# Substitutions in a minibinder against elongation factor Tu

The target was elongation factor Tu from *Capnocytophaga*, possibly a single domain of it.

Target sequence: MRINANLFLYKEGRKTPFSNGYRPLFSINGKNYSGEIHLKDRNYLSPGEKSIVKIVFFHDYLELQVGEILYFSEDTRIILGEIEVLEID

Starting binder sequence: MSLLDRLKSVRTDEDAAEFGNALLEEGTLEEVVEAAEYVRKNAEKYPPGQLRIVRIYLEAAFRQRQ

The predicted pose of the binder on its target:
């Protein structure tokens, strides 16, 4: 399942930038699902930055809505950032 | 059904997500270690895509304990 999203990496989230292929866990309806983040016109996204990204979830179908805010983490405890769903393919 | 039993039965993306979320929510350190060792020894028994997903959940489960 593929979406376009506006991603915000919190300033206090990661200590380092991430690059294409970053696969954090997204909290969706109380469960965690991994999605692979693909950056557009850049190689890295640094803490505190926002970018429109493509996200490819490994799961074939997720119940998502345009405008929905999802939080992502690497350990399900420390929230590293958020996305707003812009488009669902 | 135990976490290890769920892991042995993973074949689809849904199976992998069900195992992974159960591991994150209920897994003890001993169960996480046991699951990681089982995957290491039995990787060839899994479809490649589902193996990749299972490993993502195992990594997250270890990070919860650090």
């Amino acid at each position: 399942m593929r979406i376009n999203a506006n991603l915000f990496l919190y300033k206090e989230g990661r200590k380092t930038p991430f690059s294409n292929g970053y696969r954090p866990l997204f909290s969706i309806n109380g469960k965690n699902y991994s999605g692979e983040i693909h950056l557009k016109d850049r190689n890295y996204l640094s803490p505190g930055e926002k970018s429109i990204v493509k996200i490819v979830f490994f799961h074939d179908y997720l119940e998502l809505q345009v405008g929905e805010i999802l939080y992502f983490s690497e350990d399900t405890r420390i929230i590293l950032g958020e996305i707003e769903v812009l488009e669902i393919d | 059904m135990s976490l290890l039993d769920r892991l042995k039965s993973v074949r689809t993306d849904e199976d992998a997500a069900e195992f992974g979320n159960a591991l994150l929510e209920e897994g003890t350190l001993e169960e996480v270690v046991e699951a990681a060792e089982y995957v290491r020894k039995n990787a060839e028994k899994y479809p490649p895509g589902q193996l990749r997903i299972v490993r993502i959940y195992l990594e997250a489960a270890f990070r919860q304990r650090q």

All structures described here, and all gains, losses and neutral effects, were computed rather than measured.

## Step 1: Tyr57 to Met

For Tyr57 to Met, the model expected binding to fall. On the binder's fourth helix, the tyrosine had rested against target Leu25 and Asn32 and hydrogen-bonded to the Asn32 backbone. The variant could not be placed reliably, plausibly because methionine has neither the flat ring nor the hydroxyl. The starting design remained the parent sequence.

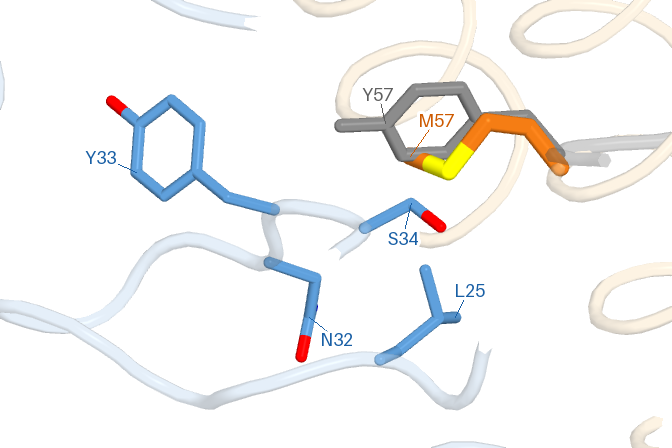
Tyr57 to Met, with the old side chain in gray, the new one in orange, and target Leu25, Asn32, Tyr33 and Ser34 in blue. Dashes in these pictures mark polar contacts in a single prediction; the description keeps to bonds found in a majority of the models.

## Step 2: Glu25 to Gln

Glu25 to Gln was predicted to be unfavorable and was dropped. The glutamate, on the binder's second helix, had formed a salt bridge with target Lys31. Glutamine has nearly the same shape but no charge, so the missing ion pair was the likely cause, although the variant gave no dependable complex to inspect.

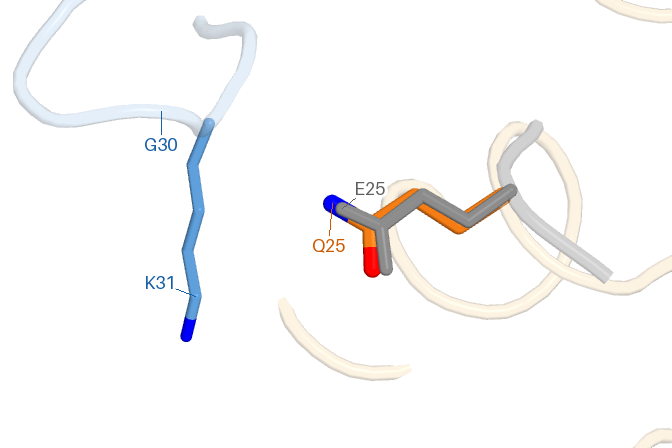
Glu25 to Gln, beside target Gly30 and Lys31.

## Step 3: Leu24 to Gly

Leu24 to Gly left the binder's modelled hold far looser than that of the parent sequence, which was retained. This second-helix leucine had leaned on target Thr76, and without it the binding mode was uncertain. Glycine removes the side chain and tends to destabilize helices, and either effect could have contributed.

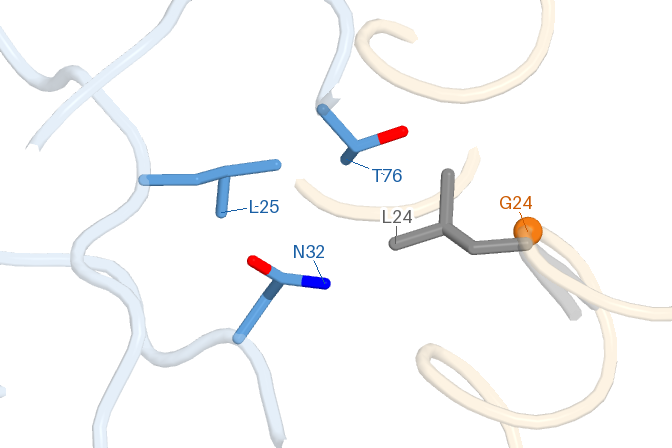
Leu24 to Gly, near target Leu25, Asn32 and Thr76.

## Step 4: Glu14 to Lys and Gln64 to Phe

Glu14 to Lys and Gln64 to Phe were tried together, and predicted binding dropped. Binder Glu14, on the second helix, had only grazed target His59. Binder Gln64, on the fourth, had lain against target Asp75 and Arg77, with hydrogen bonds to the Asp75 backbone, to Thr76 and, through its own backbone, to Arg77.

A phenyl ring cannot replace an amide's hydrogen bonds, but with simultaneous changes and no trustworthy structure, the loss could not be assigned. Neither substitution was kept.

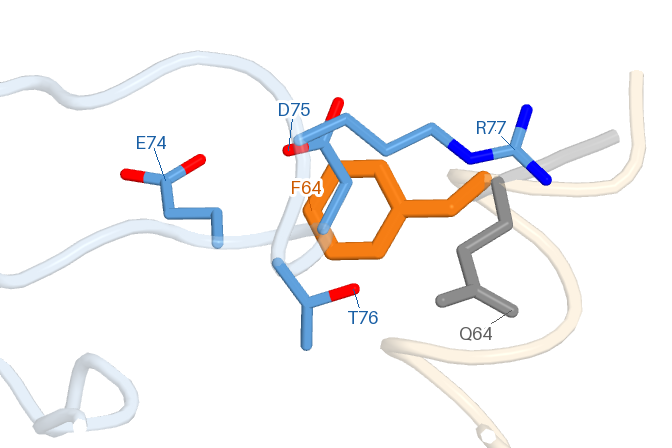
Gln64 to Phe, overlaid on the earlier design's pose, with target Glu74, Asp75, Thr76 and Arg77.

## Step 5: Asp13 to Pro

With Asp13 to Pro, binding was expected to rise. The aspartate, on the binder's second helix, had put a negative charge close to target Asp60. Proline merely brushed target Phe58 and His59, while binder Ile56 gained a contact with target Leu25. Relief of charge repulsion seemed a likelier explanation than the proline's own light contacts. Pro13 entered the parent sequence.

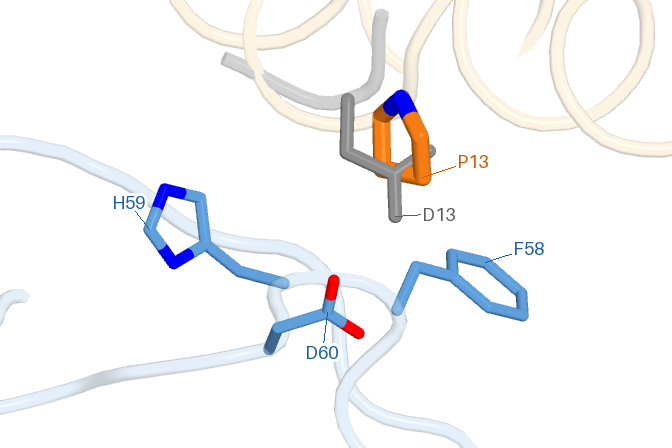
Asp13 to Pro, facing target Phe58, His59 and Asp60.

## Step 6: Tyr57 to Leu and Gln64 to Phe

Tyr57 to Leu with Gln64 to Phe was computed to be strongly unfavorable, and both were discarded. The pair removed the hydroxyl that had bonded to target Asn32 and the amide that had bonded to target Asp75 and Thr76. No convincing arrangement of the complex emerged. Losing polar anchors at separate sites could explain this, though each substitution's share was unknown.

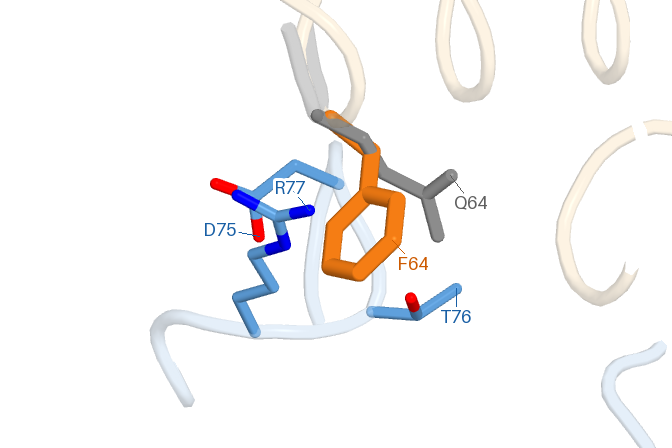
Gln64 to Phe, superimposed on the earlier design's pose, with target Asp75, Thr76 and Arg77.

## Step 7: Gln64 to Arg

Gln64 to Arg loosened the predicted hold relative to the parent sequence and was not kept. Arginine still hydrogen-bonded to target Thr76, but the bonds to target Asp75 and Arg77 disappeared, and its positive charge lay against that of Arg77. A new contact between binder Leu24 and target Asn32 apparently did not compensate. This target loop seemed better served by a shorter, neutral amide.

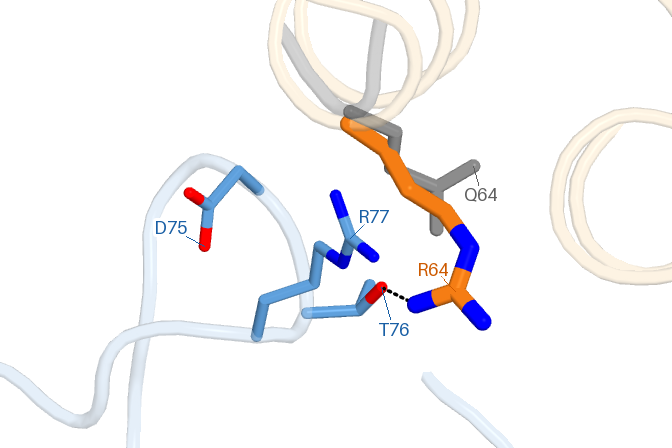
Gln64 to Arg, alongside target Asp75, Thr76 and Arg77.

## Step 8: Gly49 to Glu and Ile56 to Val

When Gly49 to Glu and Ile56 to Val were tried, binding rose, according to the model. Both lay on the binder's fourth helix. The glycine had made no consistent contact, whereas glutamate reached target Phe58. The smaller valine kept isoleucine's contacts with target Leu25 and Ser34 but gave up the one with Arg23. Binder Pro13 also settled onto target His59.

Glutamate's methylene groups can cover an aromatic ring, and it favors a helix more than glycine does, but neither substitution was tested alone. Both were carried forward.

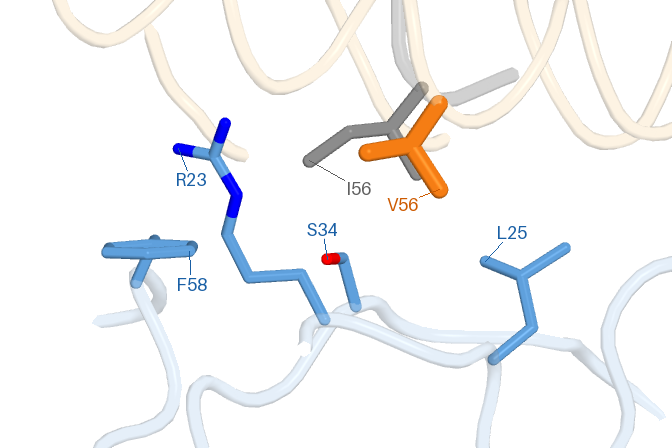
Ile56 to Val, among target Arg23, Leu25, Ser34 and Phe58.

## Step 9: Leu24 to Met

For Leu24 to Met, the model expected binding to fall sharply, so leucine stayed. Its contact with target Thr76 gave way to a complex too uncertain to interpret. Methionine is hydrophobic and comfortable in a helix, so together with the glycine result this suggested a need for leucine's particular shape.

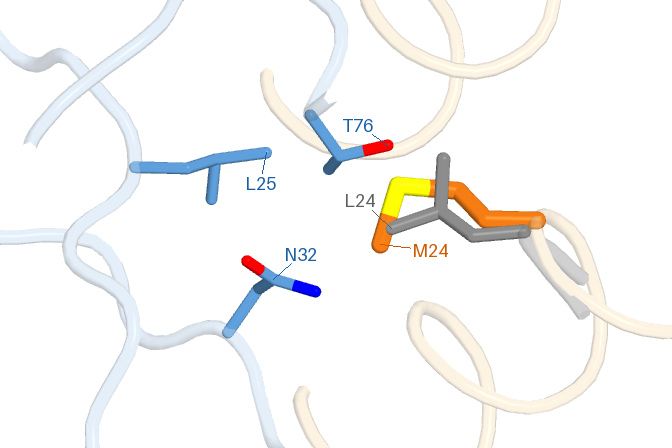
Leu24 to Met, with target Leu25, Asn32 and Thr76.

## Step 10: Ala60 to Arg

Ala60 to Arg came out as highly unfavorable in the prediction and was rejected. The alanine, on the binder's fourth helix, had been just within reach of target Leu25, Glu74 and Asp75. The nearby acids might seem to invite arginine, yet the variant had no well-defined placement. Most likely there was too little room for so long a side chain.

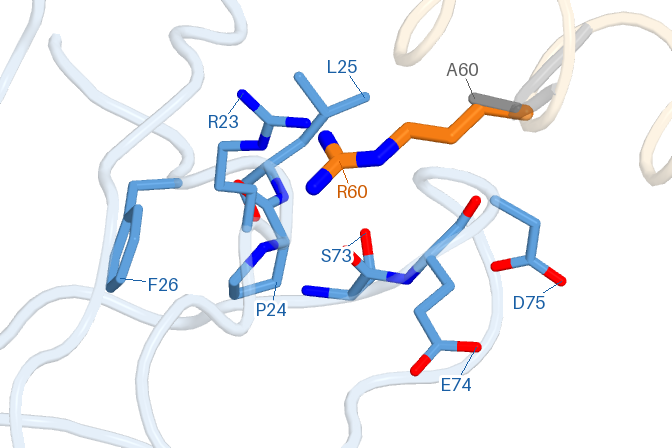
Ala60 to Arg, laid over the earlier design's pose, with target residues including Arg23, Leu25, Glu74 and Asp75.

## Step 11: Ala17 to Asp

Ala17 to Asp left the computed grip much weaker than that of the parent sequence, and alanine was retained. On the binder's second helix, it had sat against target Tyr33. Aspartate kept that contact and hydrogen-bonded to target His59 and the Ser34 backbone.

The surrounding interface shifted, however. Some contacts formed, including binder Glu14 with target His59, but binder Pro13, Asn21 and Leu24 lost their packing with target His59, Lys31 and Thr76, respectively. Those losses, and perhaps the cost of burying a charge, appeared to outweigh the new hydrogen bonds.

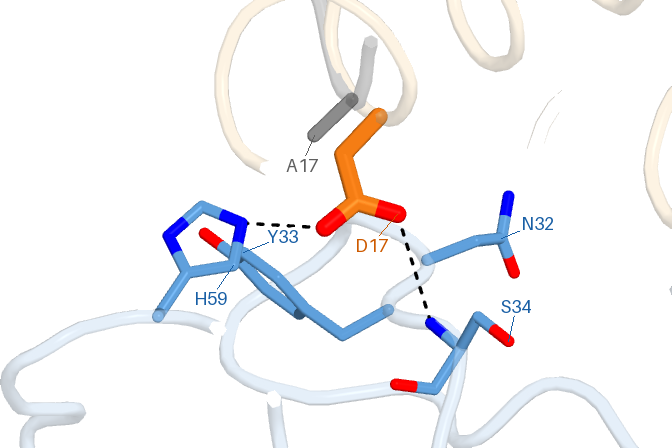
Ala17 to Asp, next to target Asn32, Tyr33, Ser34 and His59.

## Step 12: Glu14 to Ile

Glu14 to Ile was tried, and modelled binding declined. Where glutamate had skimmed target His59, isoleucine pressed against both His59 and Tyr61, while binder Pro13 lost its own contact with the histidine. That trade, or the poorer fit of a beta-branched residue in a helix, may have been responsible. The parent sequence was unchanged.

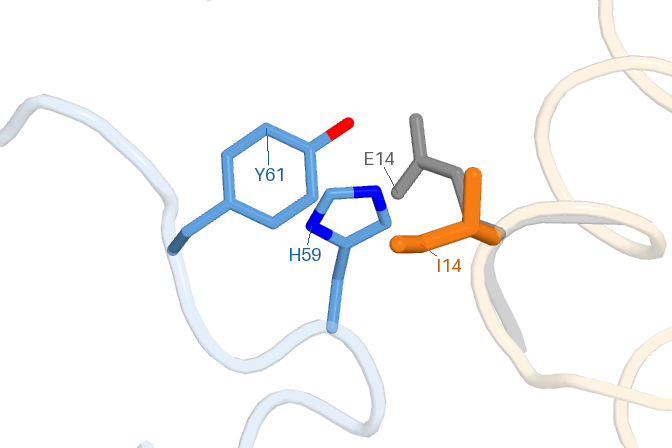
Glu14 to Ile, beside target His59 and Tyr61.

## Step 13: Ile53 to Leu

For Ile53 to Leu, the model expected a large rise in binding. Either isomer at this fourth-helix position lay against target Phe58. With leucine, binder Arg52 moved its packing from target Arg23 to Phe58, and binder Glu14 closed onto target His59. Moving the branch point outward may have improved both the helix and its fit around the ring, though the contact changes were modest for so large an effect. Leu53 joined the parent sequence.

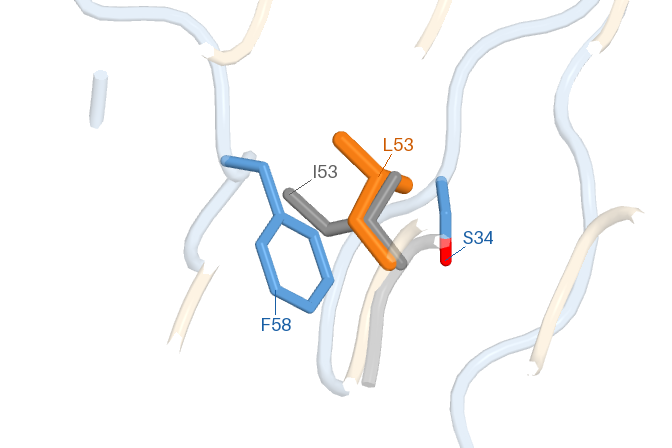
Ile53 to Leu, near target Ser34 and Phe58.

## Step 14: Tyr57 to Phe

Tyr57 to Phe was predicted to be very unfavorable and was set aside. The ring still met target Leu25 and Asn32, but the hydrogen bond to the Asn32 backbone was gone. Although binder Asn21 gained a bond to that residue, binder Leu24 and Arg63 lost contact with target Thr76 and Asp75, respectively. The hydroxyl, also absent from methionine and leucine, probably helped keep the interface in register.

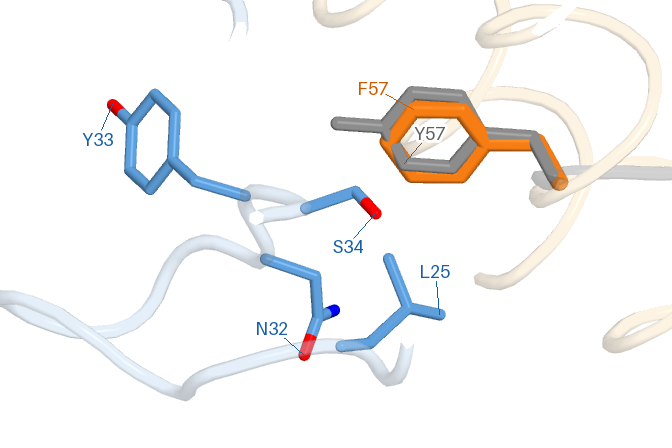
Tyr57 to Phe, with target Leu25, Asn32, Tyr33 and Ser34.

## Step 15: Glu14 to Tyr

Glu14 to Tyr left the predicted hold about as it was, so the parent sequence stood. Tyrosine preserved the contact with target His59 and added a hydrogen bond to target Asp60. Such a bond has to compete with water, which may be why it brought no clear benefit.

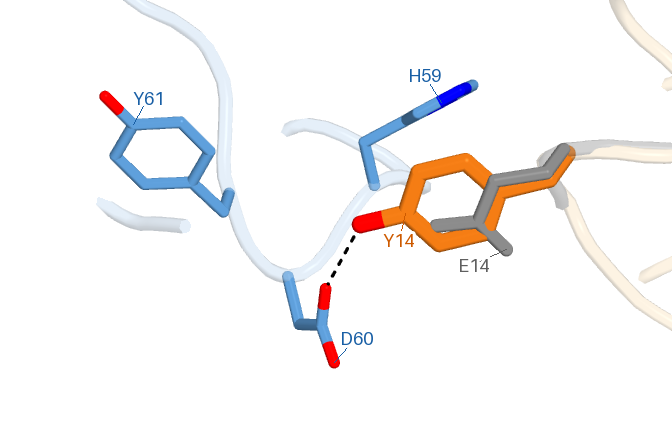
Glu14 to Tyr, facing target His59, Asp60 and Tyr61.

## Step 16: Leu24 to Ile

When Leu24 to Ile was tried, binding dropped steeply in the model. Isoleucine still touched target Thr76. Elsewhere, binder Gln64 lost its packing with target Asp75, and binder Asn21 gained a hydrogen bond to target Asn32. These small shifts did not explain the size of the loss, but leucine's shape again seemed to matter, and it was retained.

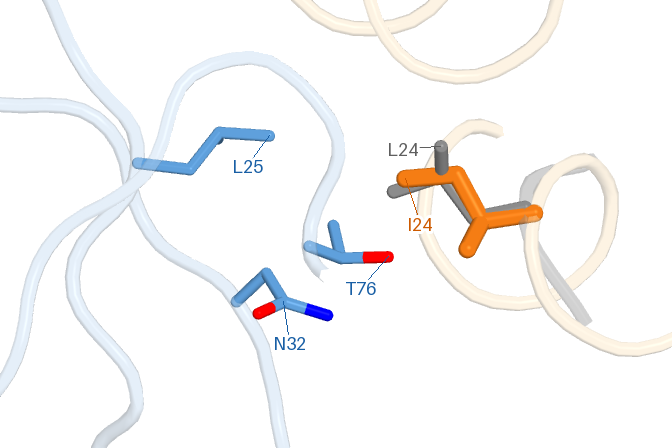
Leu24 to Ile, among target Leu25, Asn32 and Thr76.

## Step 17: Gln64 to Arg

For Gln64 to Arg, now made in the updated parent sequence, binding was again expected to fall. Arginine kept the bond to target Thr76 and the packing with Arg77, but lost the Asp75 contacts and the backbone bond to Arg77. No charge clash was evident this time, making the lost contacts the more consistent explanation. Glutamine stayed.

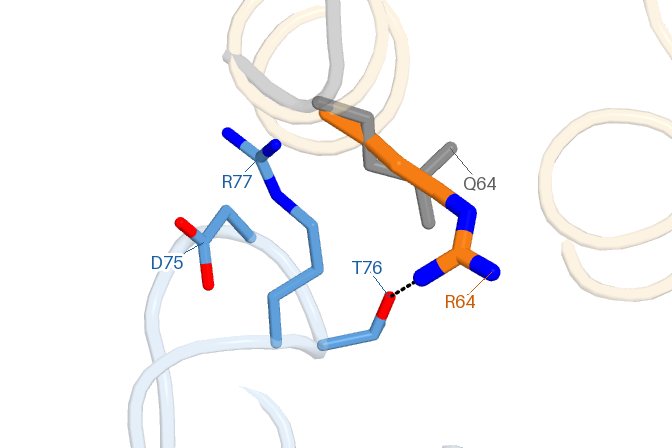
Gln64 to Arg, next to target Asp75, Thr76 and Arg77.

## Step 18: Glu25 to Asn and Gln64 to Arg

Glu25 to Asn with Gln64 to Arg was computed to be severely unfavorable and was not adopted. The binder could not be positioned with any certainty. Asparagine cannot form the salt bridge to target Lys31, and arginine alone had already disturbed the bonds to target Asp75 and Arg77. The deeper loss than in the previous step suggested an added cost from removing binder Glu25.

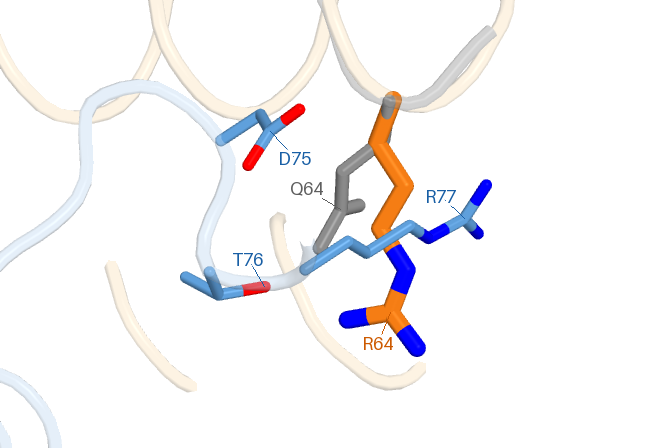
Gln64 to Arg, mapped onto the earlier design's pose, with target Asp75, Thr76 and Arg77.

## Step 19: Arg52 to Pro

Arg52 to Pro left the modelled hold essentially level with that of the parent sequence and was not carried forward. The fourth-helix arginine had touched target Phe58 while sitting near the like charge of target Arg23. Proline kept the ring contact without the repulsion, a benefit perhaps offset by strain in the helix.

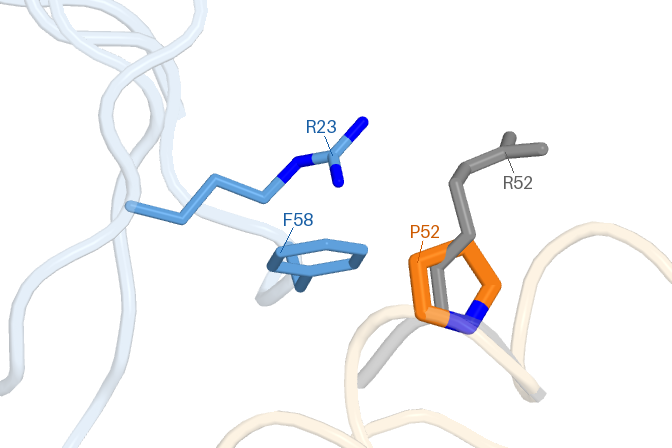
Arg52 to Pro, beside target Arg23 and Phe58.

## The final design

The best design was the one reached in step 13, combining Asp13 to Pro, Gly49 to Glu, Ile53 to Leu and Ile56 to Val. It was predicted to bind far better than the starting design, through a confidently modelled interface.

Final binder sequence: MSLLDRLKSVRTPEDAAEFGNALLEEGTLEEVVEAAEYVRKNAEKYPPEQLRLVRVYLEAAFRQRQ

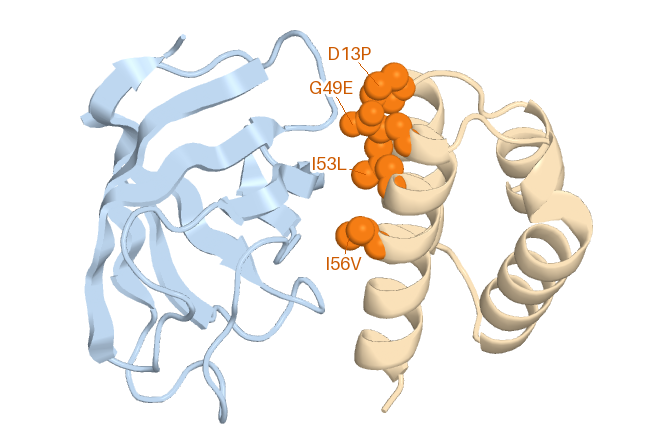
The whole final complex, with the target in pale blue, the binder in pale orange, and side chains that differ from the start as orange spheres.

## What the predictions favored

The predictions favored a binder with precisely placed polar anchors: the Tyr57 hydroxyl on the backbone of target Asn32, the Gln64 amide at the target loop from Asp75 to Arg77, and the Glu25 carboxylate opposite target Lys31. Binder Asn21 and Arg63 also engaged target Asn32 and Glu74, respectively, but were never varied.

For packing, shape appeared to count for more than hydrophobicity alone. Leucine was strongly preferred at binder position 24, against target Thr76, and at 53, against target Phe58. Binder Glu49 and Val56 were favored as a pair, and uncharged Pro13 was preferred to an acid near target Asp60. Binder position 14 tolerated tyrosine and position 52 tolerated proline, without gain.

The predictions argued against replacing binder Ala17 or Ala60 with larger, charged residues, putting isoleucine at 14, or altering Leu24 or the tested polar anchors, even conservatively. Added contacts were no guarantee of better predicted binding, especially when they displaced existing ones.